Mutating a minibinder against the decarboxylase NovR

The surface of the bacterial decarboxylase NovR covered by this binder consisted largely of loops, together with some helix and strand. It mixed prolines and aliphatic side chains with polar groups and exposed backbone. All structures and binding outcomes described here were computed by a model that scores predicted interfaces, and none was measured.

The target sequence: MSTPLHIPSRQGQVSDAEWQVRVDLAAAYRLVAAFGWDDLVFTHITARVPGTDDQFLINPYGLLFEEITASSLVKIDVHGNKLDDSPFPVNPAGFTIHSAIHAARHDAQCVLHTHTLNGVAVSAQKHGVLPLSQQSIFVLASLAYHDYEGVALREDEKARLVADLGDRHFLMLRNHGLLTVGPTVADAFLSMYLFEAVCAIQIRALAGGGELIPVDPAIIQTAQAQARQVTHGQGAGALTWPGLLRRLDRLNPGYRQ

The starting minibinder, 63 residues long: MRKLTPGEAISGLLKGEISLDELVNDPDKLEAARAFKEEMDPSVYYYFSSKMTPEERRALYGE

Structure prediction before any mutation:
């Protein structure tokens, strides 16, 4: 093993509200790793600093998601410039998508992005998410797509991405991966759990090439209307989050630091 | 008589409970069937229109 990681504590150096978001965000990074949704040091989860319009928390570039702590998170502006004395670098190239969404939507308190095999696989399918499962019906109720335009988000692309997203909670980045937007870290994570499950189910269902049982289109129409009321999304993350934190406390503690 | 929803019109068609002739010859049913394309997400429309005959797609959607 190389040199042990040491991260000086920031507890007491930031507001209590910011500290709570730091704890939740660090937990979300570690949970993404625990669910196998991480891609080494790549992708991001970003959260708005409470009480600000234009300050955000992001992973330190170079740390694995399972290594992230509340103190290791880096505070940045909308351009990705560090706003604190963190010794950790930030990868500004990955932040551009998150910045565009945070700037366009006040309700976008957390933006979560993954590069999973199943998510990327469905993002490469011409028609994206199909109405094959109860889970997919919930995702389809608030799903948007954005076409692939290159490795880094172009400056003129920001407006197109924001327009494509609209007020939706799930964004499929075609040929790239998955993204969720939530009013809390917990809600963005729960949305990603559902989105990842939908993609995994679809890949498995289609893999055999056999006939599928269609969900009745009348039922889909009714269920999507009901899901839109539920998936404006208040409270669902709050119900599951304490249990996820207890799971993390057993499996990979230390995120609270 | 209650008007069919878009989903009900397509469900009935695909189950054989409503014929193509019934849909095209009743203005309210035709409106409902055509609204399916406009009101449902594109992937939902694609999934169910792929199960229609070429004649049904042409009559309902001009495809």
């Amino acid at each position: 093993m190389s040199t042990p990681l040491h991260i000086p504590s920031r507890q007491g150096q930031v507001s209590d509200a910011e500290w709570q978001v730091r704890v939740d965000l660090a937990a979300a990074y570690r949970l993404v790793a625990a669910f196998g949704w991480d891609d080494l040091v790549f992708t991001h989860i970003t959260a708005r600093v409470p009480g600000t319009d234009d300050q955000f928390l992001i992973n330190p570039y170079g740390l694995l998601f399972e290594e992230i702590t509340a103190s290791s998170l880096v505070k940045i502006d909308v351009h990705g410039n560090k706003l604190d004395d963190s010794p950790f670098p930030v990868n500004p190239a990955g932040f551009t998508i998150h910045s565009a969404i945070h700037a366009a939507r006040h309700d976008a308190q957390c933006v979560l992005h993954t590069h999973t095999l199943n998510g990327v696989a469905v993002s490469a399918q011409k028609h994206g998410v199909l109405p094959l499962s109860q889970q997919s019906i919930f995702v389809l109720a608030s799903l948007a797509y954005h076409d692939y335009e290159g490795v880094a988000l172009r400056e003129d692309e920001k407006a197109r991405l924001v327009a494509d997203l609209g007020d939706r909670h799930f964004l499929m980045l075609r040929n790239h991966g998955l993204l969720t937007v939530g009013p809390t870290v917990a809600d963005a994570f729960l949305s990603m759990y559902l989105f990842e499950a939908v993609c995994a189910i679809q890949i498995r269902a289609l893999a055999g090439g056999g006939e599928l049982i269609p969900v009745d289109p009348a039922i889909i129409q009714t269920a999507q209307a009901q899901a839109r009321q539920v998936t404006h999304g208040q409270g669902a993350g709050a119900l599951t989050w304490p249990g996820l934190l207890r799971r993390l406390d057993r499996l990979n503690p230390g995120y609270r630091q | 008589m209650r008007k069919l929803t878009p989903g009900e019109a397509i469900s009935g068609l695909l189950k054989g409970e409503i014929s193509l002739d019934e849909l095209v010859n009743d203005p309210d049913k035709l409106e409902a069937a055509r609204a399916f394309k406009e009101e449902m997400d594109p992937s939902v429309y694609y999934y169910f229109s792929s199960k229609m005959t070429p004649e049904e797609r042409r009559a309902l959607y001009g495809e």

Below, residues numbered above 100 belong to NovR and the rest to the binder. At the start, binder helices 1 and 3 lay against the target stretch from Asp216 to Gln221. The loop after helix 3 reached Gln221 and Gln224, and helix 4 extended from His127 and Pro131 across to Pro214 and Ile220. Each mutant was made from, and compared with, the best design so far, called the reference.

Y47R put arginine in place of a helix 4 tyrosine that rested against target Pro131 and Pro214. The mutant underperformed badly in silico. It could not be placed on the target with confidence, so there were no new contacts to inspect. Aromatic rings stack well on prolines, and a flexible, charged side chain was probably a poor substitute on this nonpolar patch.

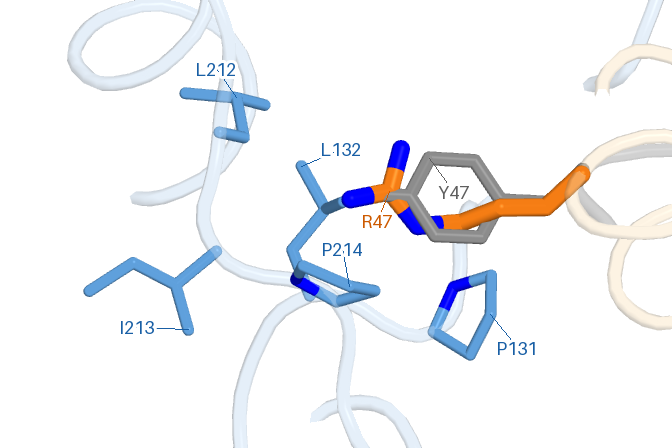
Y47R near target Pro131 and Pro214, with the old side chain in gray, the new one in orange and target residues in blue. Only one of the repeated predictions is pictured each time, with dashes for its possible hydrogen bonds; the text counts only contacts that most of the models share.

R58E reversed a charge in helix 5, where Arg58 had no persistent contact with NovR. The mutation was predicted to be neutral and was not kept. Glu58 also stayed clear of the target, which presumably explained why the sign of the charge mattered so little.

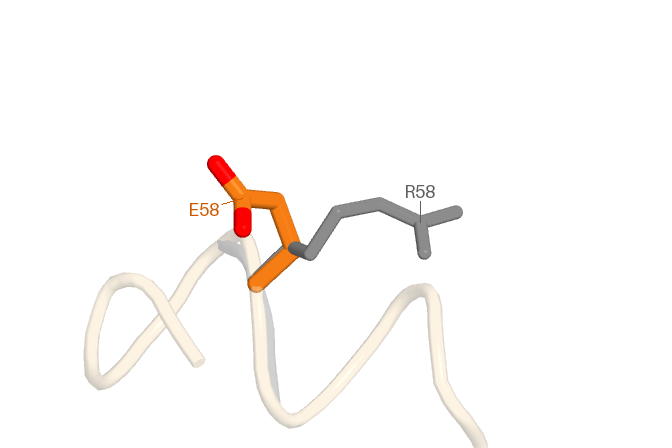
R58E, with the old binder superposed on the new pose and no target residue near enough to draw.

G7A added a methyl group in helix 1, where the backbone of Gly7 was hydrogen-bonded to that of target Ala218. The result was inferior by the score. Ala7 touched Pro217, Ala218 and Gln221, but the backbone bond was gone, and binder Glu39 and Met40 both lost hold of Gln221. Glycine seemed to permit a closeness of the main chains that even a methyl group disturbed.

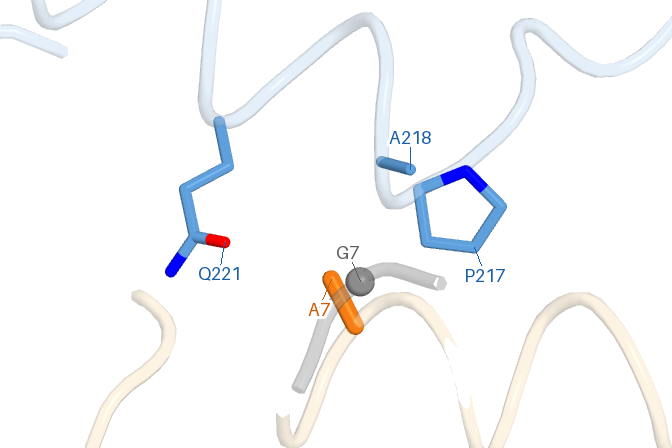
G7A beside target Pro217, Ala218 and Gln221.

Y46V and K51N were made together in helix 4. Tyr46 had leaned on target His127, while Lys51 had no lasting partner on NovR. The pair was predicted to be deleterious. Val46 still touched His127, Asn51 stayed off the target, and binder Ser43 traded its hydrogen bond to the Val129 backbone for bonds to the His127 backbone and Tyr145. These contacts did not explain the decline, and neither mutation could be blamed separately.

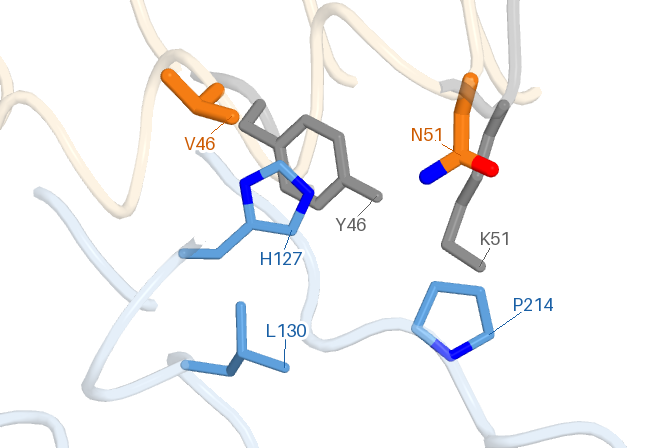
Y46V and K51N, shown with target His127, Leu130 and Pro214.

D41N turned a carboxylate into an amide in the loop before helix 4, where Asp41 had hydrogen-bonded to target Gln224. This mutant outperformed the starting design in silico and became the reference. Asn41 lay against Leu140 and bonded to the backbone of Leu140 and Leu143. An amide can donate hydrogen bonds to backbone carbonyls, which a carboxylate cannot, and that was the likely advantage. Binder Ser43 also switched from Val129 to His127 and Tyr145, but it had done so in the preceding mutant too, so that shift alone was no sign of improvement.

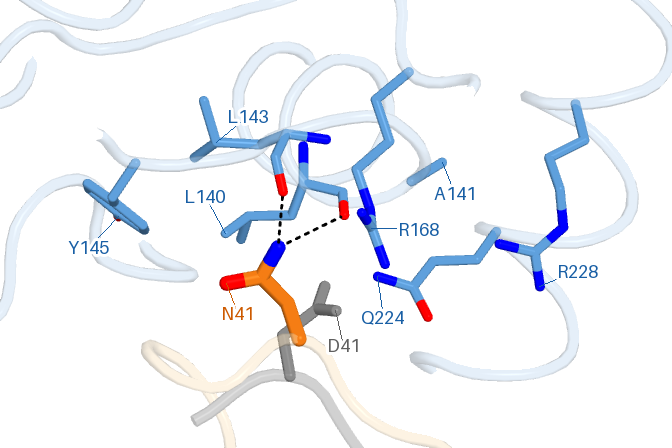
D41N among target Leu140, Leu143, Tyr145 and Gln224.

S11E replaced a helix 1 serine that hydrogen-bonded to target Asp216 and sat against Pro217 and Ala218. By the score, it was far inferior to the new reference. Glu11 reached the Ala218 backbone and touched Pro217, but brought its negative charge close to that of Asp216. Exchanging a hydrogen bond for repulsion probably cost much more than the new contacts returned, and the added bulk may have contributed.

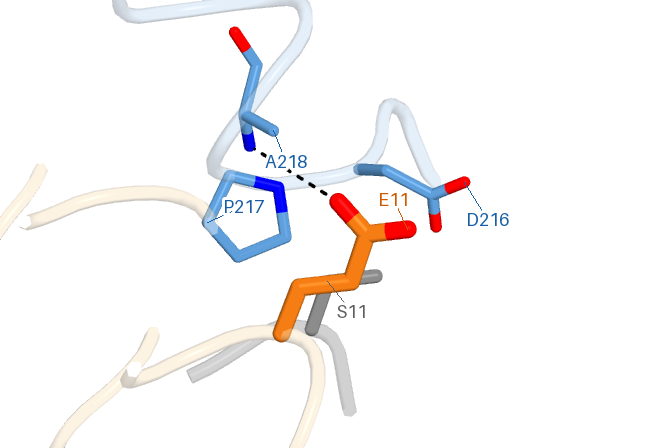
S11E next to target Asp216, Pro217 and Ala218.

F48H changed the ring of Phe48 in helix 4, which in the reference nestled among target Pro131, Pro214, Pro217 and Ile220. The predicted effect was strongly deleterious. Of those partners, His48 retained only Pro217. A smaller, more polar ring was apparently ill suited to covering this hydrophobic surface.

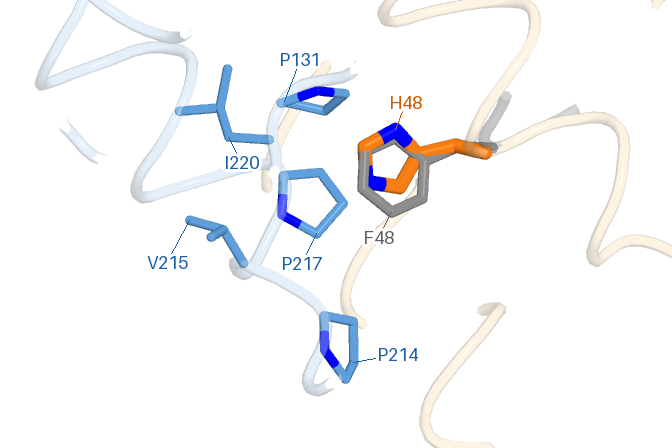
F48H with target Pro131, Pro214, Pro217 and Ile220.

F48I put a branched aliphatic side chain in place of the same proline-facing phenylalanine. It underperformed in silico, though less severely than histidine. Ile48 held Pro217 and Ile220 but missed Pro131 and Pro214, and binder Ser11 slipped off Pro217. Together, these mutants suggested that hydrophobicity helped at this position, but that spanning the prolines took the breadth of a phenyl ring.

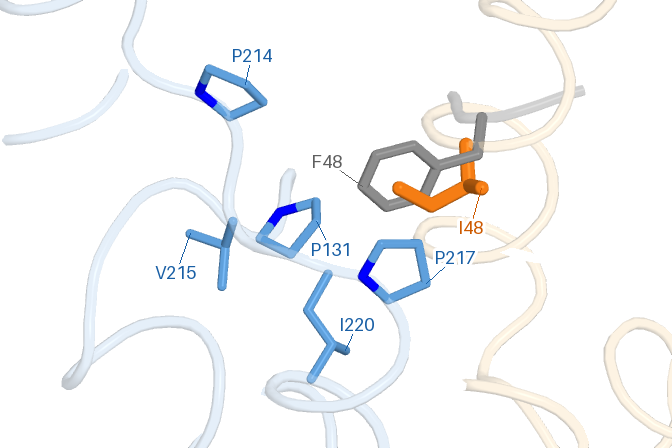
F48I with target Pro131, Pro214, Pro217 and Ile220.

P6E and M40V altered binder residues that shared target Gln221, with Met40 also touching Ile220. The double mutant scored as inferior to the reference. Glu6 formed a hydrogen bond to Gln221, whereas Val40 no longer made sustained contact with NovR. Valine may have been too short to reach from the loop, although losing the proline in helix 1 could also have mattered.

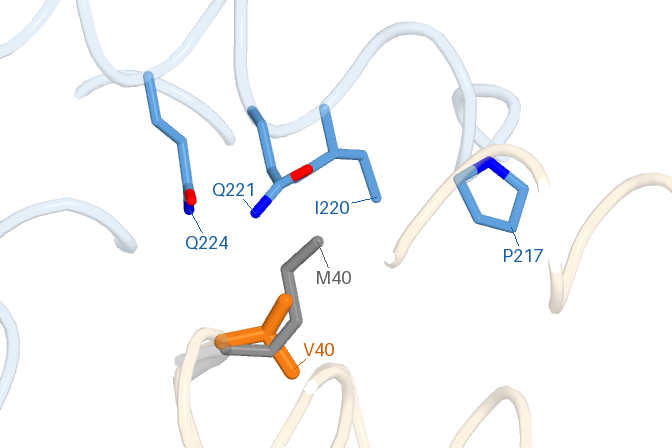
M40V near target Pro217, Ile220, Gln221 and Gln224.

N41Y introduced a large aromatic group where Asn41 bonded to the backbone of target Leu140 and Leu143. In silico it underperformed by a wide margin. Tyr41 touched Leu140, Ala141 and Gln224 and hydrogen-bonded to Arg228 and the Ala141 backbone. However, the asparagine's bonds were gone, binder Met40 left Ile220, and Ser43 lost its bonds to His127 and Tyr145. The ring seemed to find partners at the expense of the surrounding fit.

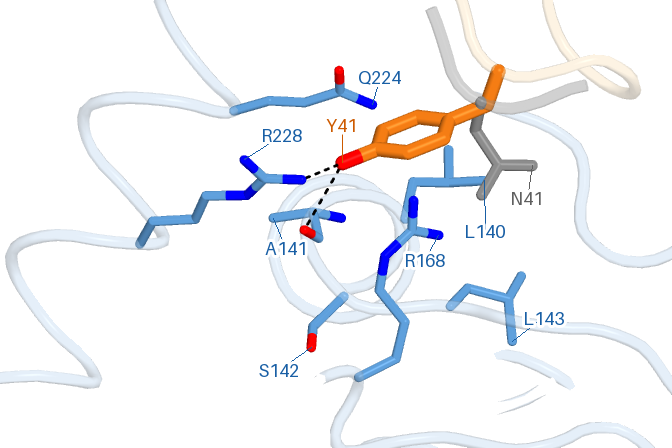
N41Y among target Leu140, Ala141, Leu143, Gln224 and Arg228.

M40F exchanged the loop methionine lying on target Ile220 and Gln221 for phenylalanine. It was predicted to be beneficial and joined D41N in the reference. Phe40 kept the same partners, while binder Ser43 settled against Tyr145 and Phe48 gave up Ile220. The contacts alone offered no clear explanation, but a broad, rigid ring may have covered this spot better than flexible methionine, while supplying the reach that valine lacked.

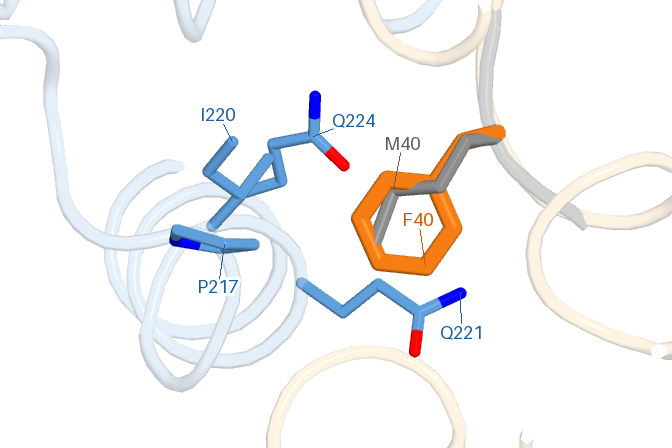
M40F near target Pro217, Ile220, Gln221 and Gln224.

S11V and E39R changed the serine bonded to target Asp216 and the helix 3 glutamate bonded to target Gln221. The combination was far inferior by the score, and the model found no reliable placement for the binder. Valine, like the glutamate tried earlier, has no side-chain donor to offer Asp216, which was one plausible cause. The charge reversal at position 39 was never tested alone and might have been equally responsible.

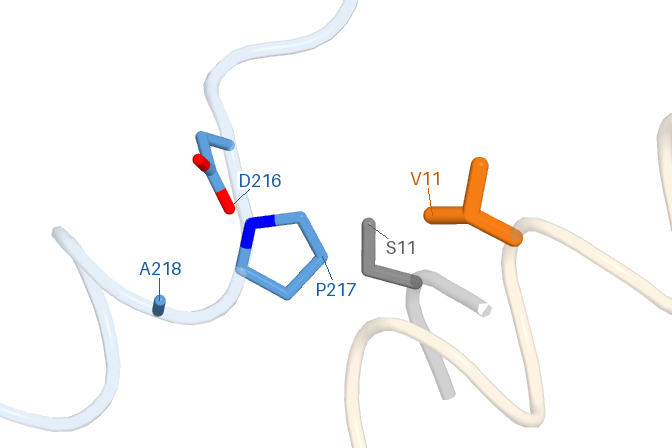
S11V next to target Asp216, Pro217 and Ala218.

N41Y then came up again, now beside Phe40, with Asn41 still bonded to the backbone of target Leu140 and Leu143. The prediction was once more strongly deleterious. Tyr41 contacted Leu140 and Ala141 and bonded to the Ala141 backbone. Binder Ser43 lost Tyr145 and regained the Val129 backbone, and Tyr47 came away from Pro131. A similar outcome in both backgrounds argued that this site preferred a compact amide.

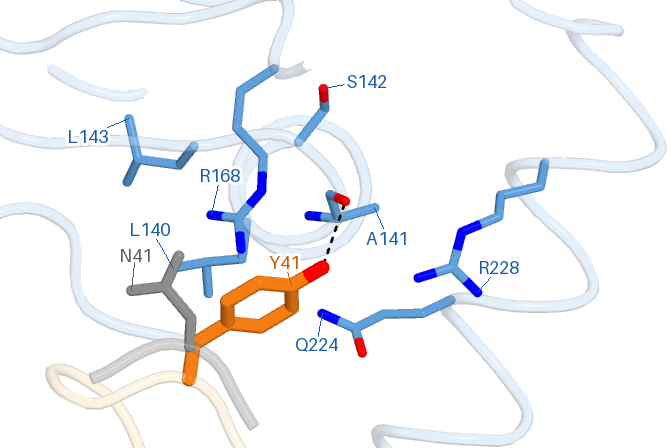
N41Y with target Leu140, Ala141, Ser142 and Leu143.

K15T substituted threonine for the helix 1 lysine that formed a salt bridge with target Asp216. The mutant greatly underperformed the reference in silico. Thr15 had no stable target contact. Binder Thr5 and the Gly7 backbone picked up hydrogen bonds to Gln221, but Glu39 lost its own, and packing was lost between Ser43 and Tyr145 and between Phe48 and Pro131. Most likely a short, neutral side chain could neither reach Asp216 nor balance its charge.

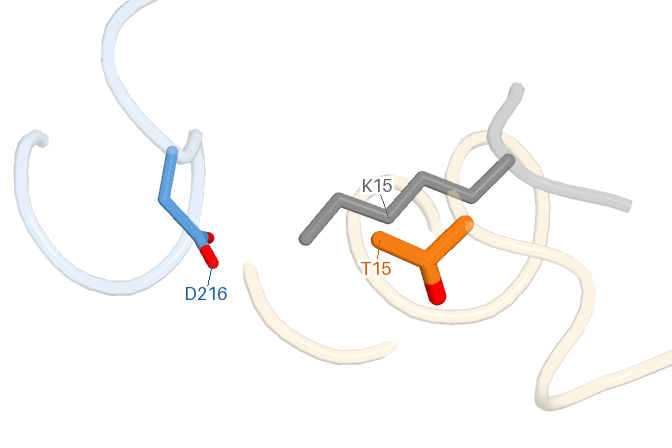
K15T and target Asp216.

Y47V and F48L made adjacent helix 4 aromatics aliphatic. In the reference, Tyr47 covered target Leu130, Pro131 and Pro214, and Phe48 covered Pro131, Pro214 and Pro217. The score judged this mutant greatly inferior. Val47 touched only His127 and Leu48 only Pro217, while binder Phe36 lost Pro217, and Thr5 and Gly7 again bonded to Gln221. The individual effects could not be separated, but the result agreed with earlier signs that the prolines favored large rings.

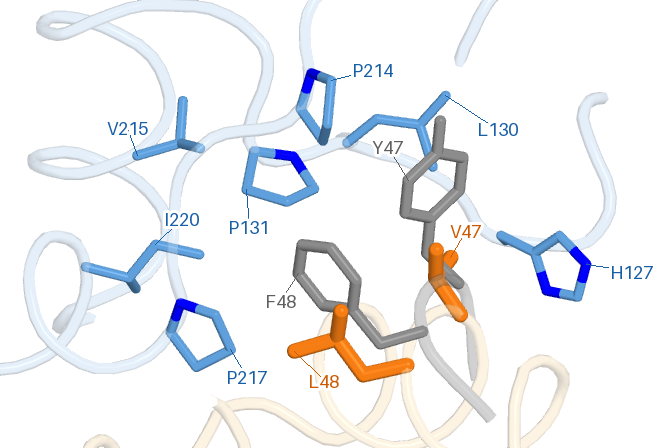
Y47V and F48L with target His127, Leu130, Pro131, Pro214 and Pro217.

Y46S and R58E replaced the tyrosine resting on target His127 and the helix 5 arginine that lay off the interface. This pair was superior by the score and was carried forward. Ser46 both touched His127 and hydrogen-bonded to it, binder Tyr47 gained contact with the same histidine, and Glu58 remained away from NovR. Since R58E alone had been neutral, albeit in the starting design, Y46S was the likelier contributor. A small hydroxyl side chain could offer His127 a bond that valine could not, and perhaps left room for Tyr47.

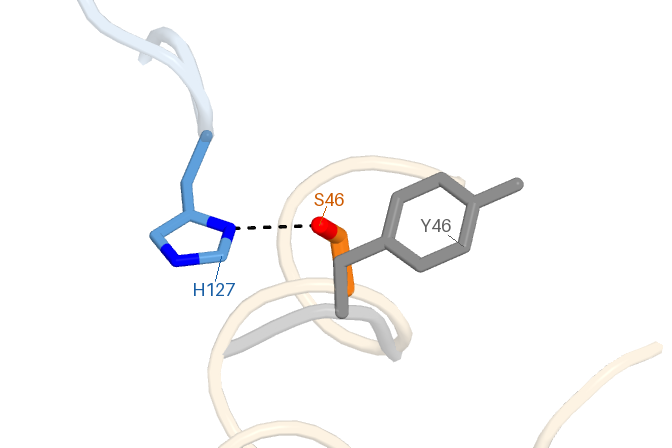
Y46S beside target His127.

That mutant was the best design overall. It carried M40F, D41N, Y46S and R58E, far outperformed the starting binder in silico, and had a confidently predicted interface.

Its sequence: MRKLTPGEAISGLLKGEISLDELVNDPDKLEAARAFKEEFNPSVYSYFSSKMTPEEREALYGE

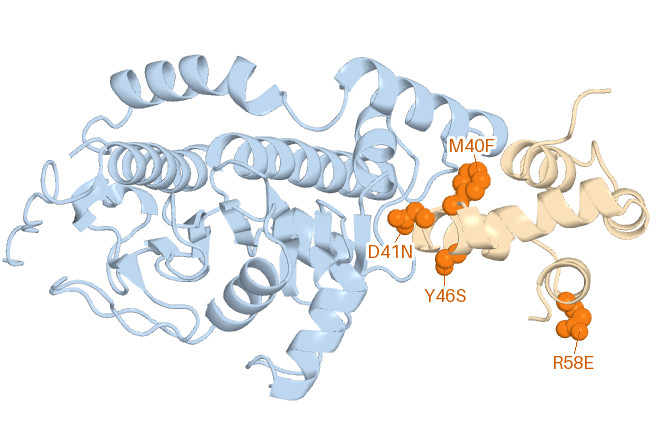
The final complex, with NovR in pale blue, the binder in pale orange and side chains that differ from the start as orange spheres.

Taken together, the predictions favored aromatic rings over the nonpolar part of this site. In the final model, binder Tyr47 lay on target His127, Leu130 and Pro214, Phe48 on Pro131, Pro214 and Pro217, and Phe40 on Ile220 and Gln221. Around these rings they favored closely matched polar groups: a small hydrogen-bond donor at position 11 and a long, positive side chain at 15 for Asp216, a compact amide at 41 for the backbone of Leu140 and Leu143, and probably a small hydroxyl at 46 for His127. Glycine was preferred at position 7, where the backbones met. Binder Phe36, Glu39, Ser43 and Val44 also contacted the target but were never varied individually, while position 58 tolerated either charge.

The changes to avoid, by the same predictions, were smaller or more polar replacements for the rings at 47 and 48, added bulk at 7 or 41, and either a negative charge or the loss of a positive one next to target Asp216. New contacts generally did not rescue a mutant that had given up one of these well-matched interactions.